How does a binder grip a surface made of a β-strand, small nonpolar patches and many acidic side chains? That is the problem at this site on large ribosomal subunit protein bL21.

Target sequence: MYAIIKTGGKQIKVEEGQTVYIEKLAAEAGETVTFEDVLFVGGDNVKVGNPTVEGATVTAKVEKQGRAKKITVFRYKPKKNVHKKQGHRQPYTKVTIEKINA

The binder is a nanobody, numbered sequentially rather than by an antibody scheme.

Starting sequence: QVQLVESGGGLVQPGGSLRLSCVDSRSSSDYPNRNWYRQAPGKERELVAALRPDNILVYADSVKGRFTISRDNAKNTVYLQMRDLKPEDTAVYYCNLSSRYDTSDGPWGQGTQVTVSS

Predicted complex (target, then binder):
Amino acid sequence: MYAIIKTGGKQIKVEEGQTVYIEKLAAEAGETVTFEDVLFVGGDNVKVGNPTVEGATVTAKVEKQGRAKKITVFRYKPKKNVHKKQGHRQPYTKVTIEKINA
Amino acid sequence: QVQLVESGGGLVQPGGSLRLSCVDSRSSSDYPNRNWYRQAPGKERELVAALRPDNILVYADSVKGRFTISRDNAKNTVYLQMRDLKPEDTAVYYCNLSSRYDTSDGPWGQGTQVTVSS
Repeated sequence: MYAIIKTGGKQIKVEEGQTVYIEKLAAEAGETVTFEDVLFVGGDNVKVGNPTVEGATVTAKVEKQGRAKKITVFRYKPKKNVHKKQGHRQPYTKVTIEKINA
Repeated sequence: QVQLVESGGGLVQPGGSLRLSCVDSRSSSDYPNRNWYRQAPGKERELVAALRPDNILVYADSVKGRFTISRDNAKNTVYLQMRDLKPEDTAVYYCNLSSRYDTSDGPWGQGTQVTVSS
């Protein structure tokens, strides 16, 4: 059984026990999050949202807050080439899916 | 100036229920997160429940299954429905707003006392 949830403006496929990285949300490690925007439940017991599956939820445990690996951005000066690295790291929340309540 | 008004606290017996309300008189896009915190005597303030964008709910393990956070956008009101109350839930409960990626950086209400006692 799997679900498709909406978080951070994205649709993410999830299964119980799976670890996923979602767009950062304000939560601390050890807290439980509940996703109420369940768009689809797949597997043996298919349910299609309109736009969400009524009464369906997905619960997850927050493992940590983090940032993705750096994206290197090079900047050049017209007179002398000085490589100025700027790191851009996308913030994320790592969660483990505990239960799909369908 | 943002003003948060909490209500619904009181004295209740163990196993009882209370519903807290928090009215945000000025809805600001800078603070999309809705938070309920509590502070018991001699303890640090702790998150109880929160509402995040995209209908994501956050609960402390100690209240999961007993408390429900909800909102009424037409009334700019956030609720905390507390069921099966226990003596350890005795605390001052605070409504708080926060910016998208923060847990408590916005305004605070003045708090409402919840006392669970025989």

Its CDR2 pairs backbone to backbone with the target's T32, T34 and E36, while CDR3 lies near the target's E23, K24 and A26. Nothing here is measured in a lab: all structures are modelled, and each effect is judged from the computed interface. Every swap is made on the current lead, the best design so far, and compared with it.

## Trial 1: position 57

In CDR2, L57 makes a backbone hydrogen bond with the target's T34 and rests against its E36. What does L57->G do?

Prediction: The swap is predicted to destabilize the complex severely, leaving no reliable binding pose. Glycine has no side chain to pack and probably makes the pairing strand too flexible.

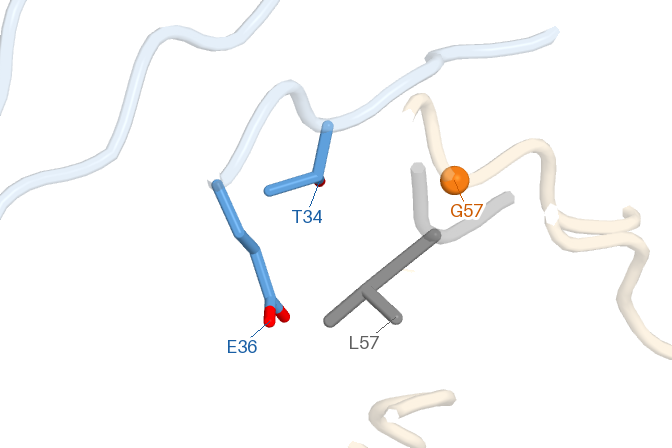
L57->G beside the target's T34 and E36, with the old side chain gray, the new residue orange and target residues blue. Here and below, any dashes link polar atoms that lie close in one sampled model; the text goes by what most predictions agree on, which may be fewer bonds.

## Trial 2: position 101

In CDR3, Y101 lies against the target's K24. How does Y101->L fare?

Prediction: Predicted affinity is lower. The pose shifts, leucine meets the target's A26, A27 and E28, and the binder's N55 loses its backbone bond to the target's E36. A flat ring may suit lysine's long hydrocarbon stem better.

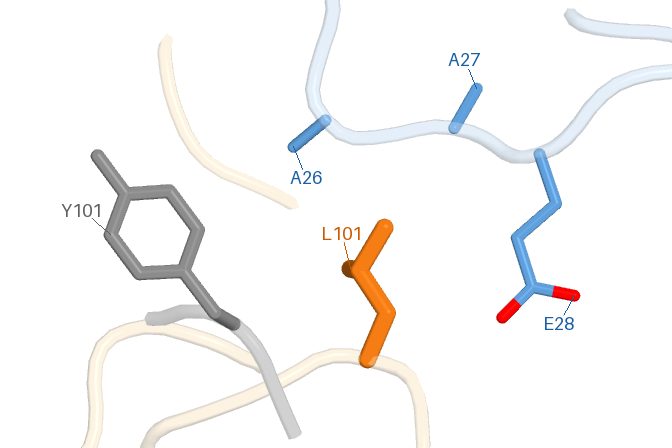
Y101->L near the target's A26, A27 and E28, with the old binder overlaid on the new pose.

## Trial 3: position 54

In CDR2, D54 hydrogen-bonds to the backbone of the target's G8 and sits near its like-charged D37. What follows from D54->E?

Prediction: This swap is predicted to stabilize the complex and joins the current lead. Glutamate contacts the target's T7 and G8 and hydrogen-bonds to the G8 and G9 backbone. Its extra length probably carries the charge into that loop and away from D37.

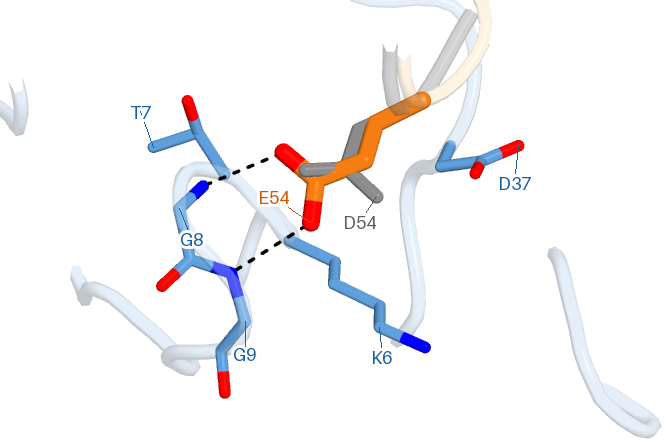
D54->E among the target's K6, T7, G8, G9 and D37.

## Trial 4: position 103

In CDR3, T103 rests on the target's A26. What is the effect of T103->D?

Prediction: Predicted affinity is far lower, and no dependable pose emerges. The target's nearby E28 and E31 probably repel the added negative charge.

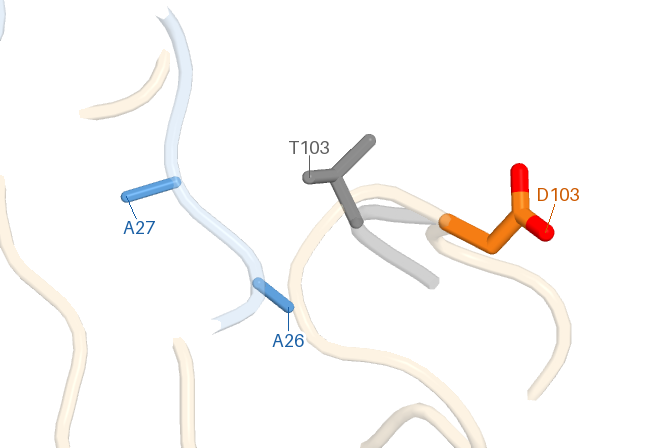
T103->D beside the target's A26 and A27.

## Trial 5: position 103

With T103 still against the target's A26, what does T103->R do?

Prediction: Predicted affinity is higher, and the current lead takes on R103. Arginine contacts the target's A26 and E28 and forms salt bridges with E28 and E31. The binder's L57 and V58 also gain contact with the target's T34 and A27, respectively. Charge complementarity would explain both results at this position.

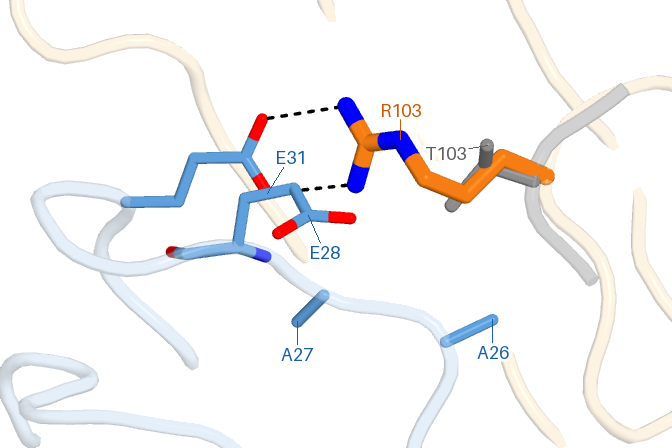
T103->R with the target's A26, A27, E28 and E31.

## Trial 6: position 59

In CDR2, Y59 pairs through its backbone with the target's T32. How does Y59->T compare?

Prediction: Threonine is predicted to stabilize the complex and is carried forward. The backbone bond persists, and the binder's I56 now reaches the target's T7. The local contacts do not explain the gain, though threonine's preference for β-strands may help.

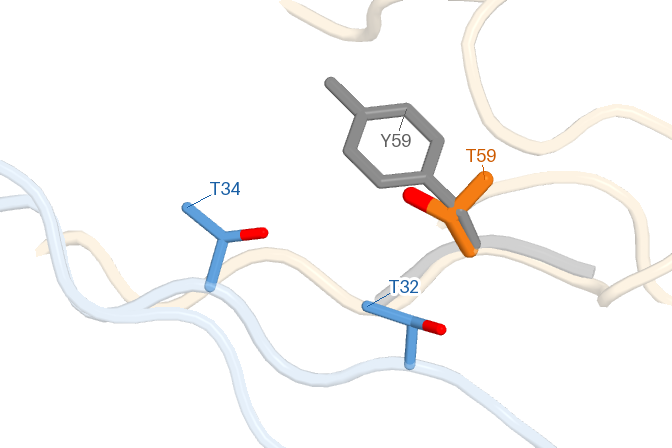
Y59->T next to the target's T32 and T34.

## Trial 7: position 54

The binder's E54 touches the target's T7 and hydrogen-bonds to its G8 and G9 backbone. What happens with E54->R?

Prediction: The charge reversal lowers predicted affinity. The loop contacts disappear, and arginine lies near the target's positive K6. Backbone NH groups in the loop probably need an acceptor, which aspartate and glutamate offer and arginine does not.

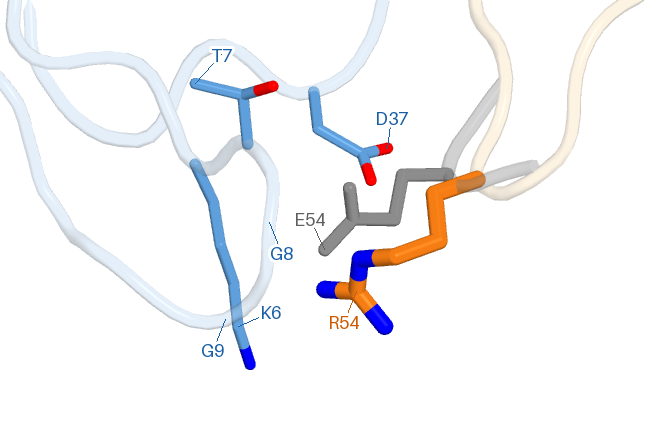
E54->R among the target's K6, T7, G8, G9 and D37.

## Trial 8: position 101

In the current lead, Y101 lies against the target's K24 and also hydrogen-bonds to its E23. What does Y101->I bring?

Prediction: Isoleucine is predicted to destabilize the complex greatly. Like leucine, it ends up against the target's A26, A27 and E28 in a shifted pose, and the binder's E54 loses its hold on the target's T7, G8 and G9. Hydrophobicity alone seems insufficient here.

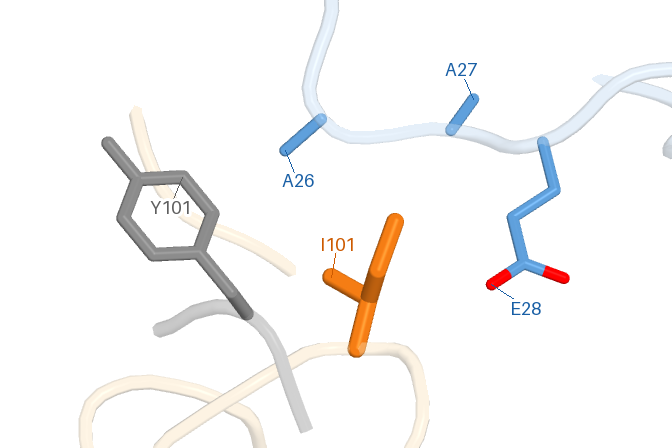
Y101->I near the target's A26, A27 and E28, with the old binder overlaid on the new pose.

## Trial 9: position 57

The binder's L57 now packs against the target's T34 and E36 while pairing with the T34 backbone. How does L57->I fare?

Prediction: Predicted affinity is about the same, so leucine stays. Isoleucine keeps the backbone bond and the E36 contact, and losing the packing against T34 appears to cost little.

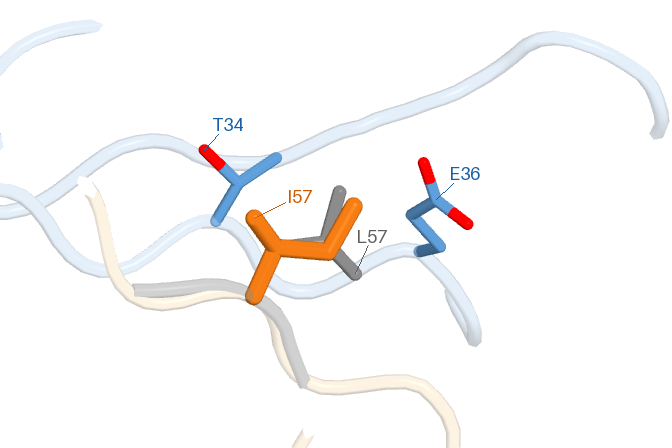
L57->I beside the target's T34 and E36.

## Trial 10: position 100

In CDR3, R100 began with a salt bridge to the target's E23, but in the current lead it only grazes A26. What does R100->S do?

Prediction: Predicted affinity is much lower. Serine makes no lasting target contact, and the binder's E54 loses its contacts with the target's T7 and G9. Arginine's faint contact cannot explain this; it may support the CDR3 conformation or offset the site's negative charge.

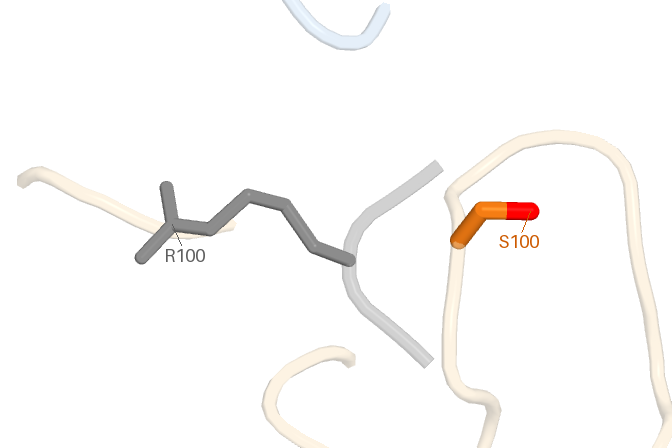
R100->S with the old binder overlaid on the new pose and no target residue near enough to draw.

## Trial 11: position 102

In CDR3, D102 just brushes the target's A26. What follows from D102->E?

Prediction: The complex is predicted to be about as stable as before, and the swap is not kept. Glutamate also only skims A26, so its extra reach apparently finds no partner.

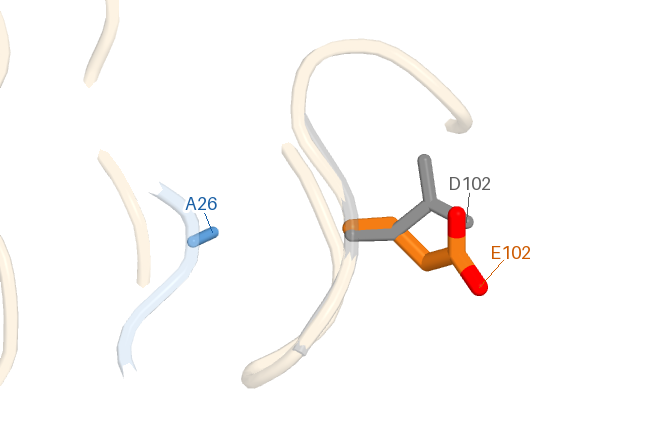
D102->E near the target's A26.

## Trial 12: position 57

The binder's L57 still pairs with the target's T34 and packs against T34 and E36. What is the effect of L57->V?

Prediction: Valine leaves predicted affinity essentially unchanged and is not adopted. It retains the backbone bond and the E36 contact. Given the glycine result, a modest branched side chain seems enough to hold the strand.

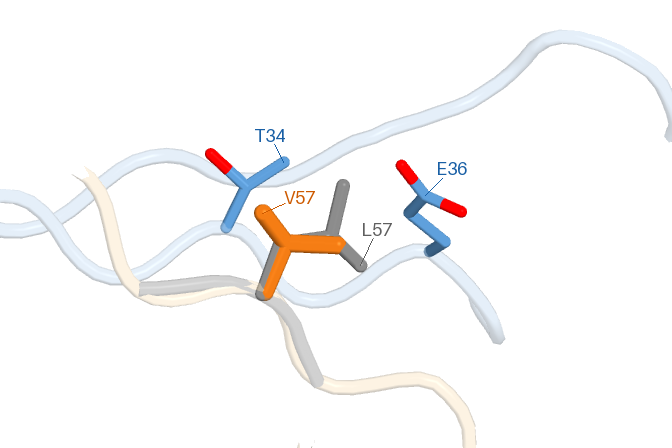
L57->V beside the target's T34 and E36.

## Trial 13: position 102

The binder's D102 remains in marginal contact with the target's A26. What does D102->S do?

Prediction: Predicted affinity hardly moves, and aspartate stays. Serine likewise grazes A26, suggesting that neither charge nor length matters much here.

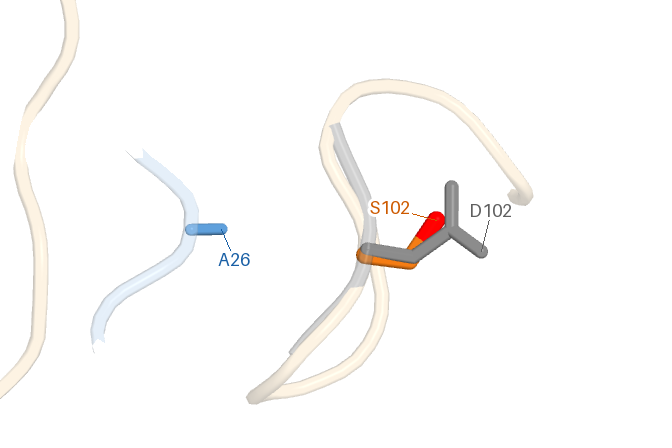
D102->S near the target's A26.

## Trial 14: position 58

In CDR2, V58 nestles against the target's A27 and E31. How does V58->S compare?

Prediction: The swap is predicted to destabilize the complex. Serine hydrogen-bonds to E31 but gives up A27, and the binder's T59 loses its backbone bond with the target's T32. The new polar contact probably cannot replace valine's packing and support of the strand.

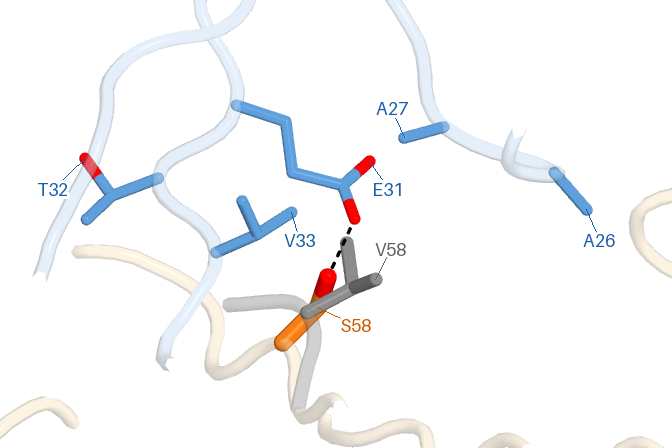
V58->S with the target's A26, A27, E31, T32 and V33.

## Trial 15: position 101

The binder's Y101 hydrogen-bonds to the target's E23 and lies along its K24. What happens with Y101->F?

Prediction: No real change in affinity is predicted, and tyrosine remains. Phenylalanine loses the E23 bond but keeps the K24 contact. Set beside leucine and isoleucine, this suggests that the ring matters more than the hydroxyl.

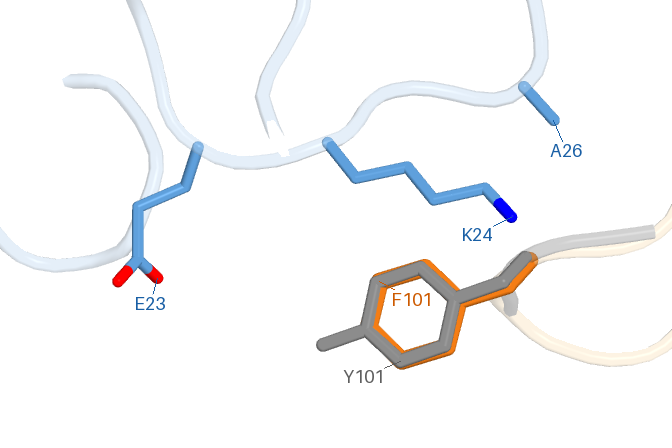
Y101->F with the target's E23, K24 and A26.

## Trial 16: position 55

In CDR2, N55 pairs with the backbone of the target's E36, and it touches and hydrogen-bonds to D37. What does N55->R bring?

Prediction: Predicted affinity holds about level, so the swap is dropped. Arginine keeps the backbone bond and forms salt bridges with E36 and D37, while the binder's I56 loses the target's T7. That loss, or the cost of stripping water from charges, may cancel any gain.

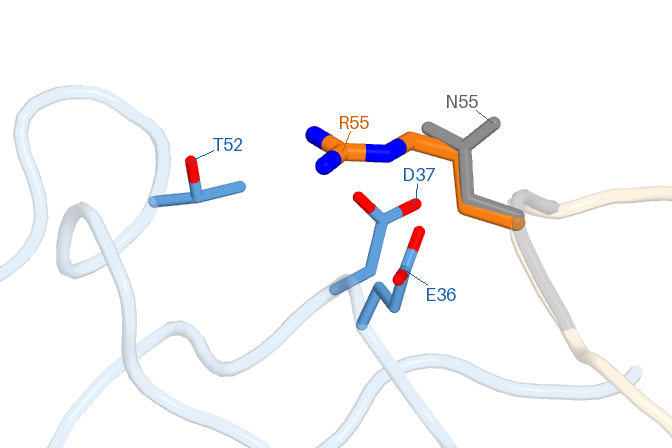
N55->R with the target's E36, D37 and T52.

## Trial 17: position 55

With N55 still bonded to the target's E36 backbone and D37, how does N55->H fare?

Prediction: Predicted stability is much the same, and asparagine stays. Histidine reproduces its contacts, although the binder's I56 again loses the target's T7. The backbone bond, shared by every residue tried here, may be what counts most.

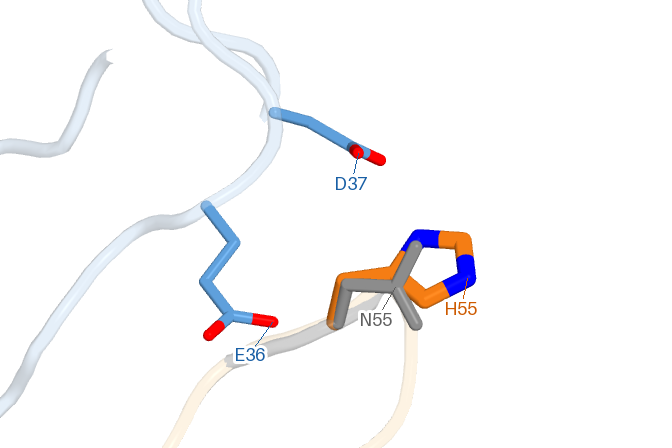
N55->H beside the target's E36 and D37.

## What this target wants

The best design carries D54->E/Y59->T/T103->R. Its modelled interface is confident, and its predicted affinity is far higher than that of the start.

Final sequence: QVQLVESGGGLVQPGGSLRLSCVDSRSSSDYPNRNWYRQAPGKERELVAALRPENILVTADSVKGRFTISRDNAKNTVYLQMRDLKPEDTAVYYCNLSSRYDRSDGPWGQGTQVTVSS

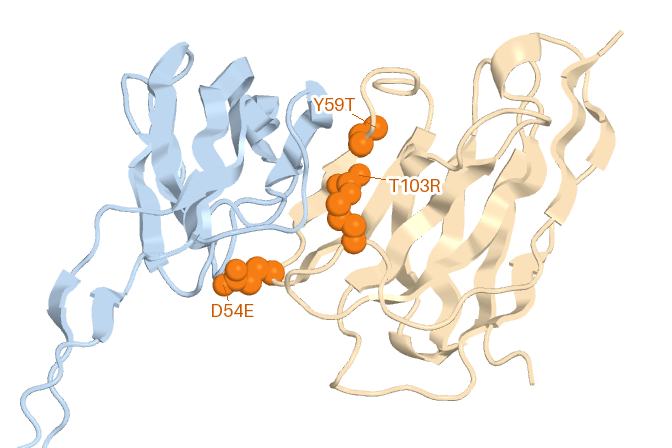
The whole final complex, with the target pale blue, the binder pale orange and the changed side chains as orange spheres.

The predictions favor a firm CDR2 strand, with binder positions 55, 57 and 59 pairing with the target's E36, T34 and T32. Position 55 accepts asparagine, histidine or arginine; 57 and 58 suit branched nonpolar side chains; and 59 prefers threonine to tyrosine. At 54, glutamate best reaches the backbone of the target's G8 and G9. The binder's R52, I56 and K64 also contact the target, but no trial tests them.

In CDR3, the predictions favor an aromatic ring at 101 against the target's K24, arginine at 103 toward the target's E28 and E31, and keeping R100 despite its slight contact. Position 102 is tolerant. They argue against glycine at 57, serine at 58 or 100, leucine or isoleucine at 101, and charges that face their like: arginine at 54 and aspartate at 103.